Researcher: The target is a peptidase S24/S26A/S26B/S26C domain-containing protein from Pasteurellaceae, possibly just one domain of it: MASIRPLTRELPYQPLPMYRDMNSERSIKLDLNSLCIKRPTETFFIQVKNPNLIAWGIELDDLLIVEQSEQYLVNDLIVIEKNGEYKFYQFFNEIENSVGTREIILFSLDVREPNLRITDWQEIEIAGVITNVVHQMRHKSAQTAARKYAA

The starting design is a 75-residue minibinder: ERLLLRSAILFKNIASVNNPELEEKALEELKKGPKTDKELAEIVKRFFKKNGIEDLFQYLYDEGDDPEFIEYLLQ

How does it sit?

Modeller: The structures and binding effects, however plausible, are all computed rather than measured. Binder helix 1 runs from the target's loop residues Ile54 and Ala55, past Val111 and Asn115, to strand residues Phe92, Phe107 and Arg117. Helix 2 lies along the target's Arg112 to Arg117.

Researcher: In helix 1, Leu5 rests on target Ile54, while Asn13 meets target Phe107 and hydrogen-bonds to Asn115. Are L5F and N13Q worth making?

Modeller: Probably not; binding is predicted to fall sharply. No reliable pose emerges. Both side chains grow and may crowd the fit, but their effects can't be separated.

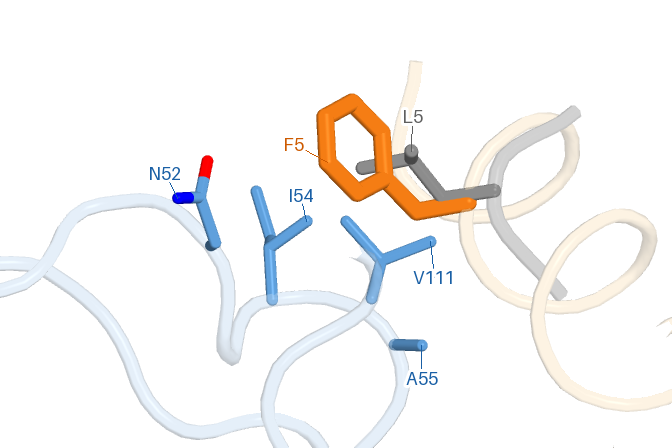
L5F near target Asn52, Ile54, Ala55 and Val111, with the old side chain gray, the new one orange and target residues blue. Throughout, dashed lines are the polar contacts of just the one model drawn; the text follows the consensus of the predictions, so the two can differ.

Researcher: Would L10Q with E63Q be a gain or a loss? Neither Leu10 in helix 1 nor Glu63 in helix 4 steadily touches the target.

Modeller: A predicted loss. The binder's placement becomes uncertain, and the starting contacts don't explain why.

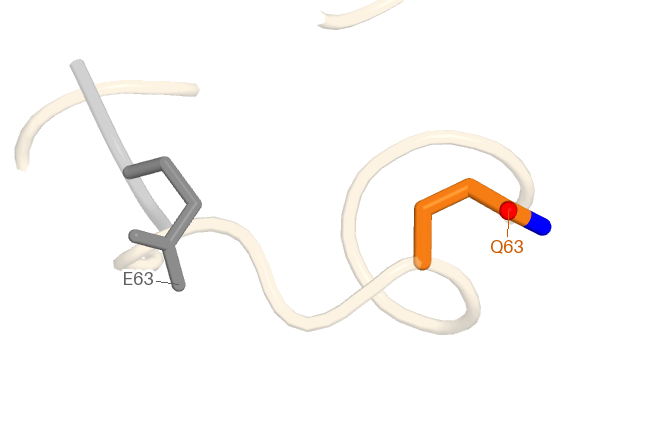
E63Q laid onto the earlier pose, with no target residue close enough to draw.

Researcher: Does binding get worse or better if E63Q comes with V44S, at a helix 3 position also lacking steady target contact?

Modeller: Worse, the prediction says, again without a settled pose. The shared E63Q falls under suspicion, though neither candidate isolates it.

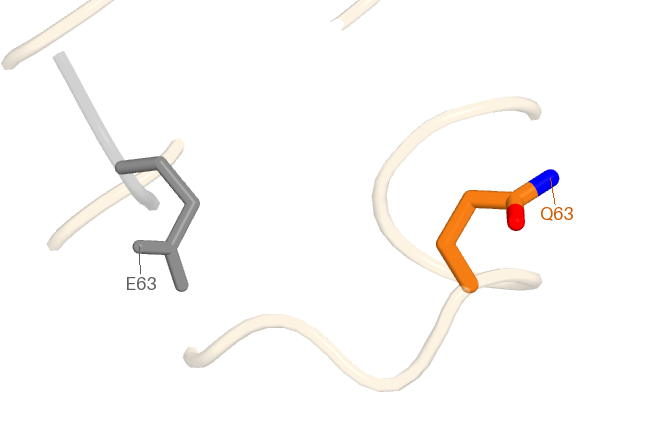
E63Q overlaid on the earlier pose, with no target residue in drawing range.

Researcher: Is N13V with E23N worth it? Binder Asn13 engages target Phe107 and Asn115; Glu23, in helix 2, lies against target Pro114 and Asn115, hydrogen-bonding to the latter's backbone.

Modeller: Probably not; a large drop in binding is expected. The pose is unclear, but valine's side chain cannot hydrogen-bond and asparagine is shorter than glutamate, so the hold on target Asn115 may suffer.

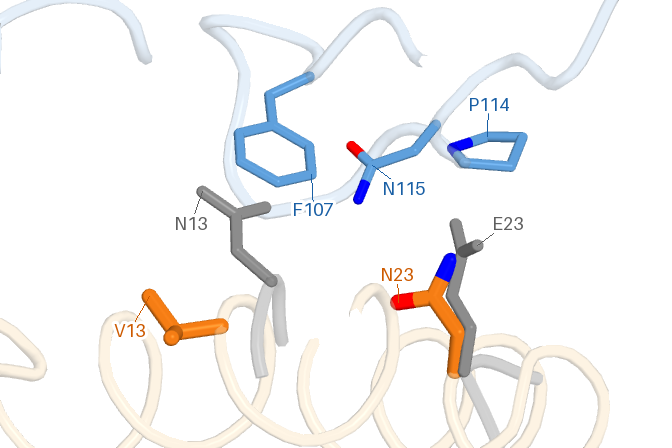
E23N and N13V on the earlier pose, beside target Phe107, Pro114 and Asn115.

Researcher: Binder Ile9 touches target Val111. In helix 2, Pro20 meets target Arg117, and Leu27 covers target Arg112 to Pro114. Would I9F, P20A and L27Y be a gain or a loss?

Modeller: A large computed loss, with no dependable placement. The aromatic rings may be too bulky for that target loop, or losing proline may alter the helix.

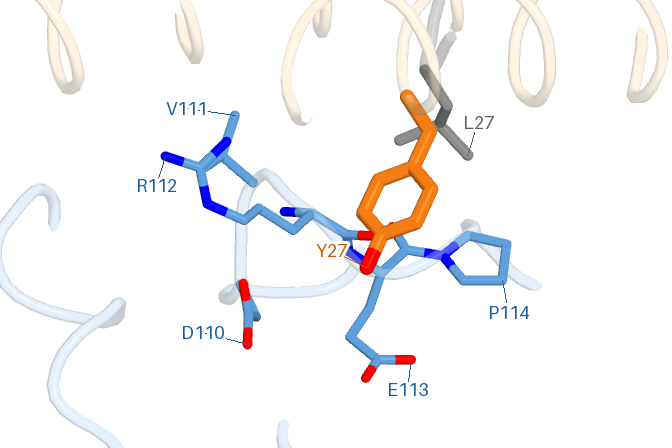
L27Y on the earlier pose, beside target Asp110 through Pro114.

Researcher: Is binding worse or better with E23Q alone, where the binder meets target Pro114 and Asn115?

Modeller: Worse, as modelled, and the new contacts are uncertain. Glutamine keeps the length but drops the charge, suggesting the carboxylate helps, either at the interface or within the binder.

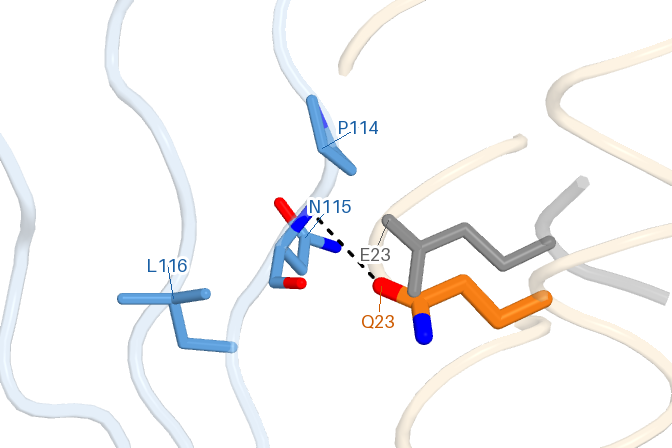
E23Q beside target Pro114, Asn115 and Leu116.

Researcher: Lys12 in helix 1 touches target Val111 and hydrogen-bonds to the backbone of Asp110 and Glu113. Is K12N worthwhile, along with N13T opposite target Phe107 and Asn115?

Modeller: Probably not; predicted binding falls steeply, and no clear pose remains. The shorter asparagine may miss the target loop, and branched threonine may fit poorly at position 13.

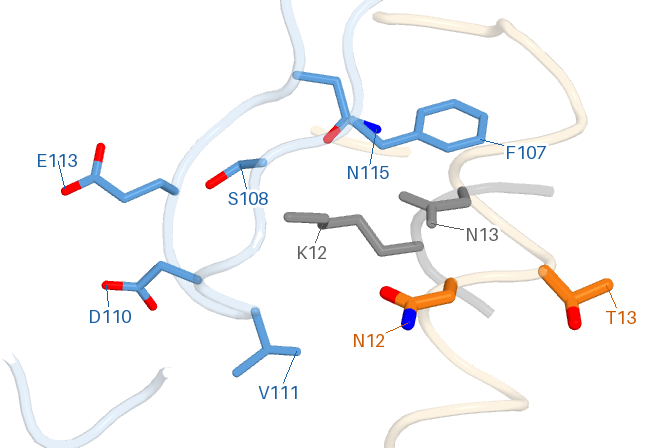
K12N and N13T on the earlier pose, near target Phe107, Asp110, Val111, Glu113 and Asn115.

Researcher: Gain or loss for A8D, E23D and L27I? Ala8 in helix 1 grazes target Val111, while binder Glu23 and Leu27 span target Arg112 to Asn115.

Modeller: A heavy predicted loss, with the placement unresolved. A charge beside target Val111, a shorter acid or altered branching could each disturb the fit. The starting design remains the current lead.

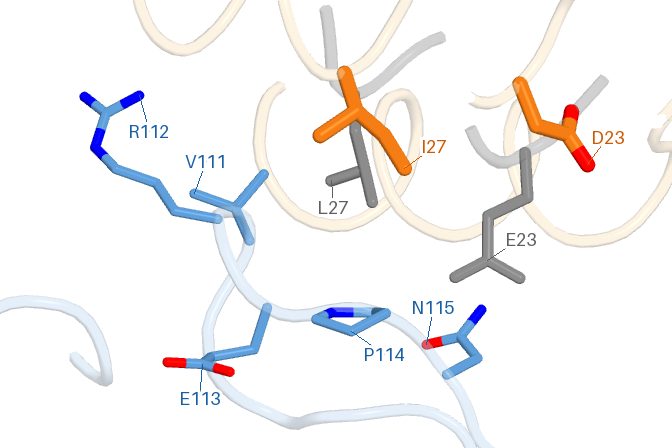
L27I and E23D on the earlier pose, along target Val111 through Asn115.

Researcher: Does binding get worse or better with L10Q and L74K? Neither binder leucine, in helices 1 and 5, keeps a target contact.

Modeller: Better, by prediction, so this candidate becomes the current lead. Neither new residue steadily touches the target, so contacts don't explain it. L10Q also appeared in a losing pair, and neither replacement can take sole credit.

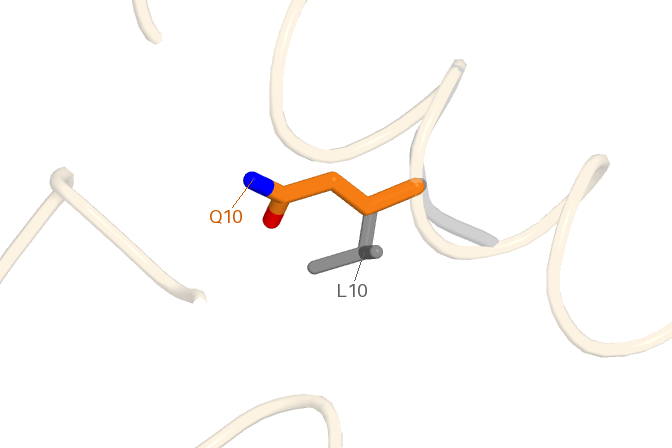
L10Q, with no target residue near enough to show.

Researcher: Is it worth adding N13T and S16A? Binder Asn13 meets target Phe107 and Asn115. Ser16, a turn along, touches and hydrogen-bonds to that same Asn115, while its backbone bonds to target Arg117.

Modeller: Probably not; much weaker binding is expected. There is no trustworthy pose, but both replacements alter hydrogen-bond partners of target Asn115, which may loosen that patch.

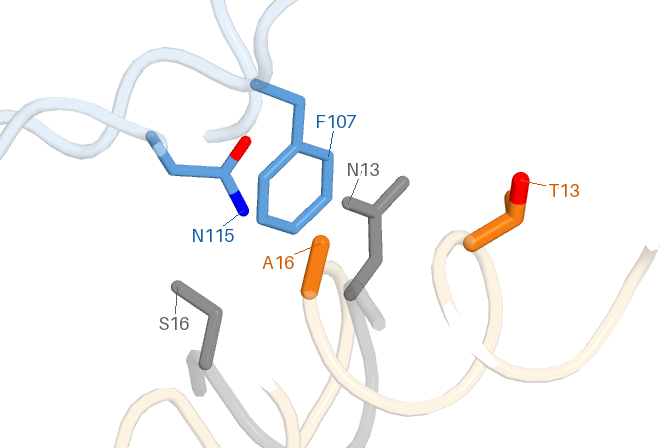
S16A and N13T on the earlier pose, beside target Phe107 and Asn115.

Researcher: In the current lead, Arg2 brushes target Ile54 to Gly57, Lys12 hydrogen-bonds to the target backbone at Asp110, Val111 and Glu113, and Leu27 rests on target Pro114. Are R2H, K12H and L27D a gain or a loss?

Modeller: A large modelled loss, leaving the pose in doubt. Histidine lacks the reach of arginine or lysine, and aspartate is a poor partner for proline's nonpolar ring; any of these could contribute.

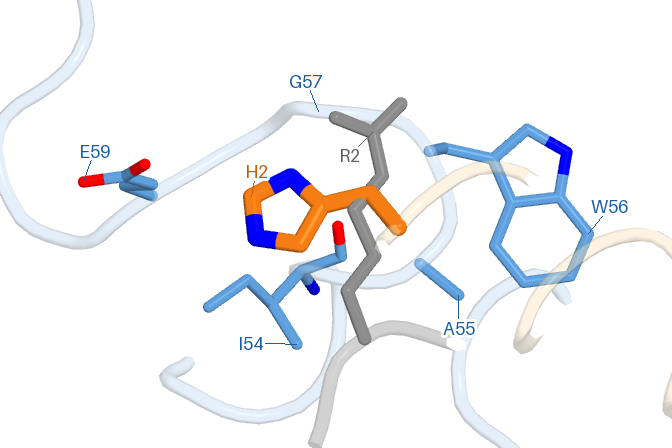
R2H near target Ile54, Ala55, Trp56, Gly57 and Glu59.

Researcher: Worse or better with S16A alone, removing the hydroxyl that bonds to target Asn115?

Modeller: Better, according to the prediction, and it joins the current lead. Ala16 keeps the backbone bond to target Arg117, and the pose shifts: binder Leu5, Arg6 and Ile14 gain contact with target Ala55, Trp56 and Phe92, respectively. Binder Lys12 loses its bonds to target Asp110 and Glu113, and binder Glu23 its bond to Asn115. The new packing seems to outweigh those losses. This also implicates N13T in the earlier pairing with S16A.

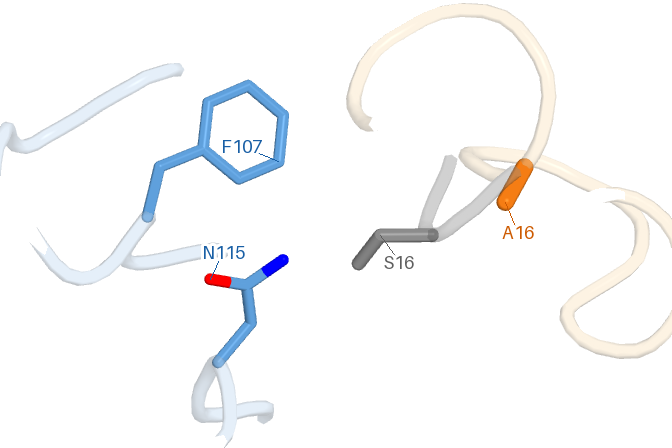
S16A beside target Phe107 and Asn115.

Researcher: Are N19D, G64T and I70L worth it? Asn19 and Gly64 sit in binder loops and Ile70 in helix 5, all without lasting target contact.

Modeller: Probably, yes. A gain in binding is predicted, and all three carry forward. They make no steady contacts themselves, but binder Ile14 now also reaches target Phe107, so the effect may be indirect.

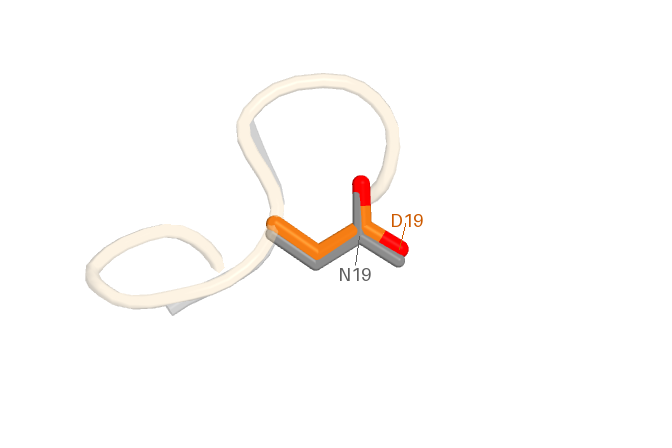
N19D, with no target residue close enough to appear.

Researcher: Arg46 in helix 3 has no steady target partner, while Tyr59 in helix 4 lies against target Phe92 and Ile95. Would R46E with Y59L be a gain or a loss?

Modeller: A large predicted loss. Leu59 keeps target Phe92 but not Ile95. Binder Val17 also loses target Phe107, and binder Glu63 its hydrogen bond to target Asn75. The tyrosine ring may brace this patch, though the charge reversal could matter too.

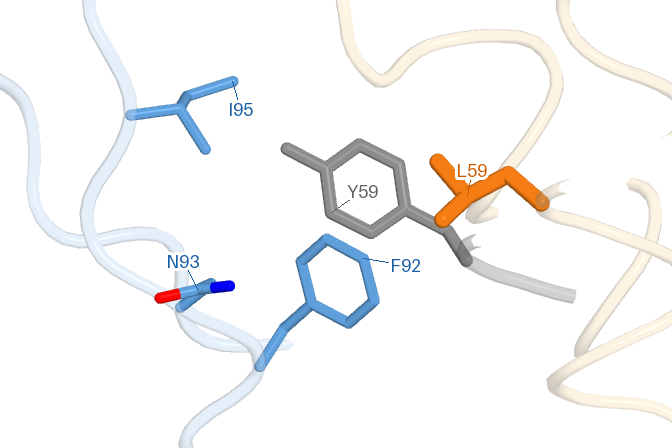
Y59L beside target Phe92, Asn93 and Ile95.

Researcher: Is binding worse or better with R2P, N13H and I14V? Binder Arg2 touches target Ile54, Asn13 still engages target Phe107 and Asn115, and Ile14 sits against target Phe92 and Phe107.

Modeller: Much worse, as computed, with no convincing pose. Histidine may not fit where asparagine does, valine offers the rings less surface, and proline could alter the start of helix 1.

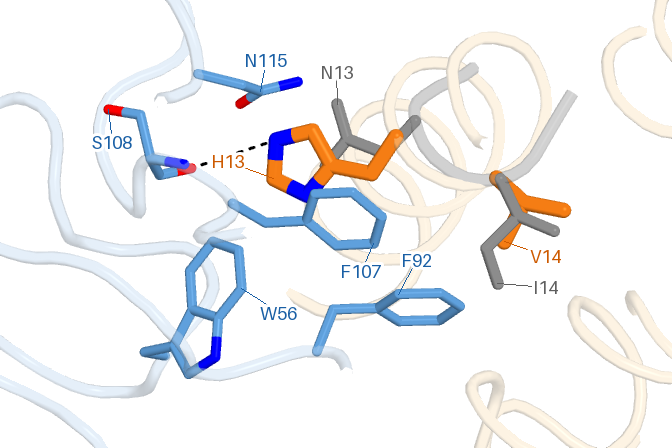
N13H and I14V near target Trp56, Phe92, Phe107 and Asn115.

Researcher: Are R6K, V17E and E63M worth making? Binder Arg6 touches target Ala55 and Trp56, bonding to Ala55's backbone. Binder Val17 meets target Phe92 and Phe107, its backbone bonding to Arg117. Binder Glu63 touches target Phe92 and hydrogen-bonds to Asn75 and Gln90.

Modeller: Probably not; binding is predicted to fall. Lys6 keeps the packing without the hydrogen bond. Glu17 touches target Ile105 and Phe107 and forms a salt bridge with Arg117, but leaves Phe92, and binder positions 16 and 17 lose their backbone bonds to that arginine. Met63 rests on target Gln90, Phe92 and Phe107 without hydrogen bonds, while binder Asp62's backbone picks up target Asn75. The new contacts apparently don't repay the lost ones.

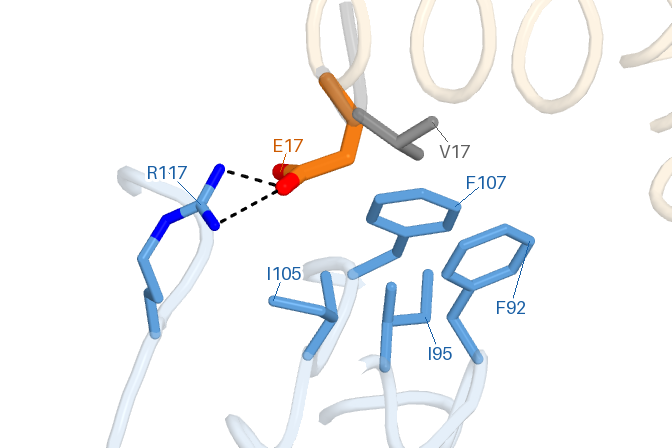
V17E among target Phe92, Ile95, Ile105, Phe107 and Arg117.

Researcher: Which design is best overall?

Modeller: The one carrying L10Q, S16A, N19D, G64T, I70L and L74K, with a confidently modelled interface and far better predicted binding than the start: ERLLLRSAIQFKNIAAVNDPELEEKALEELKKGPKTDKELAEIVKRFFKKNGIEDLFQYLYDETDDPEFLEYLKQ

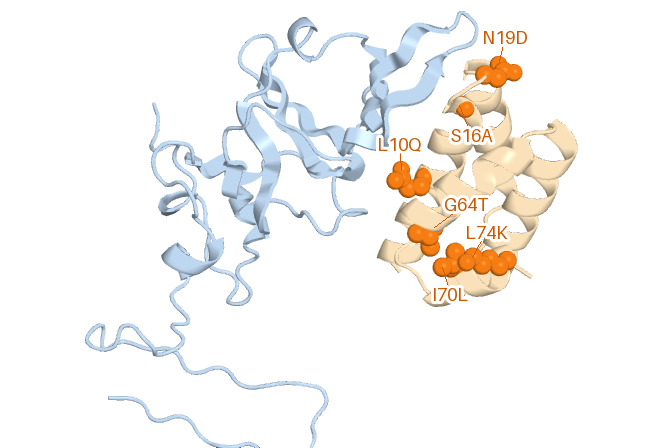
The final complex, with the target pale blue, the binder pale orange and side chains that differ from the start as orange spheres.

Researcher: So what does this target want from a binder?

Modeller: The predictions favor nonpolar cover for its strands: binder Ile14 and Val17 on target Phe92 and Phe107, and aromatic Tyr59 on target Phe92 and Ile95. Binder Arg2, Leu5, Arg6 and Ile9 lay long or nonpolar side chains against the target loops at Ile54 to Trp56 and Val111.

Around that packing, they favor hydrogen bonds: binder Asn13 to target Asn115, Gln10 to target Gln90, Glu63 to target Asn75 and Gln90, and the backbone of Val17 and a small Ala16 to target Arg117.

They argue against replacing binder Asn13, Glu23, Leu27 or Glu63, shortening Lys12, or trading the cover on the aromatic rings for smaller or charged side chains. Of those warnings, only the one for Glu23 rests on a replacement made alone.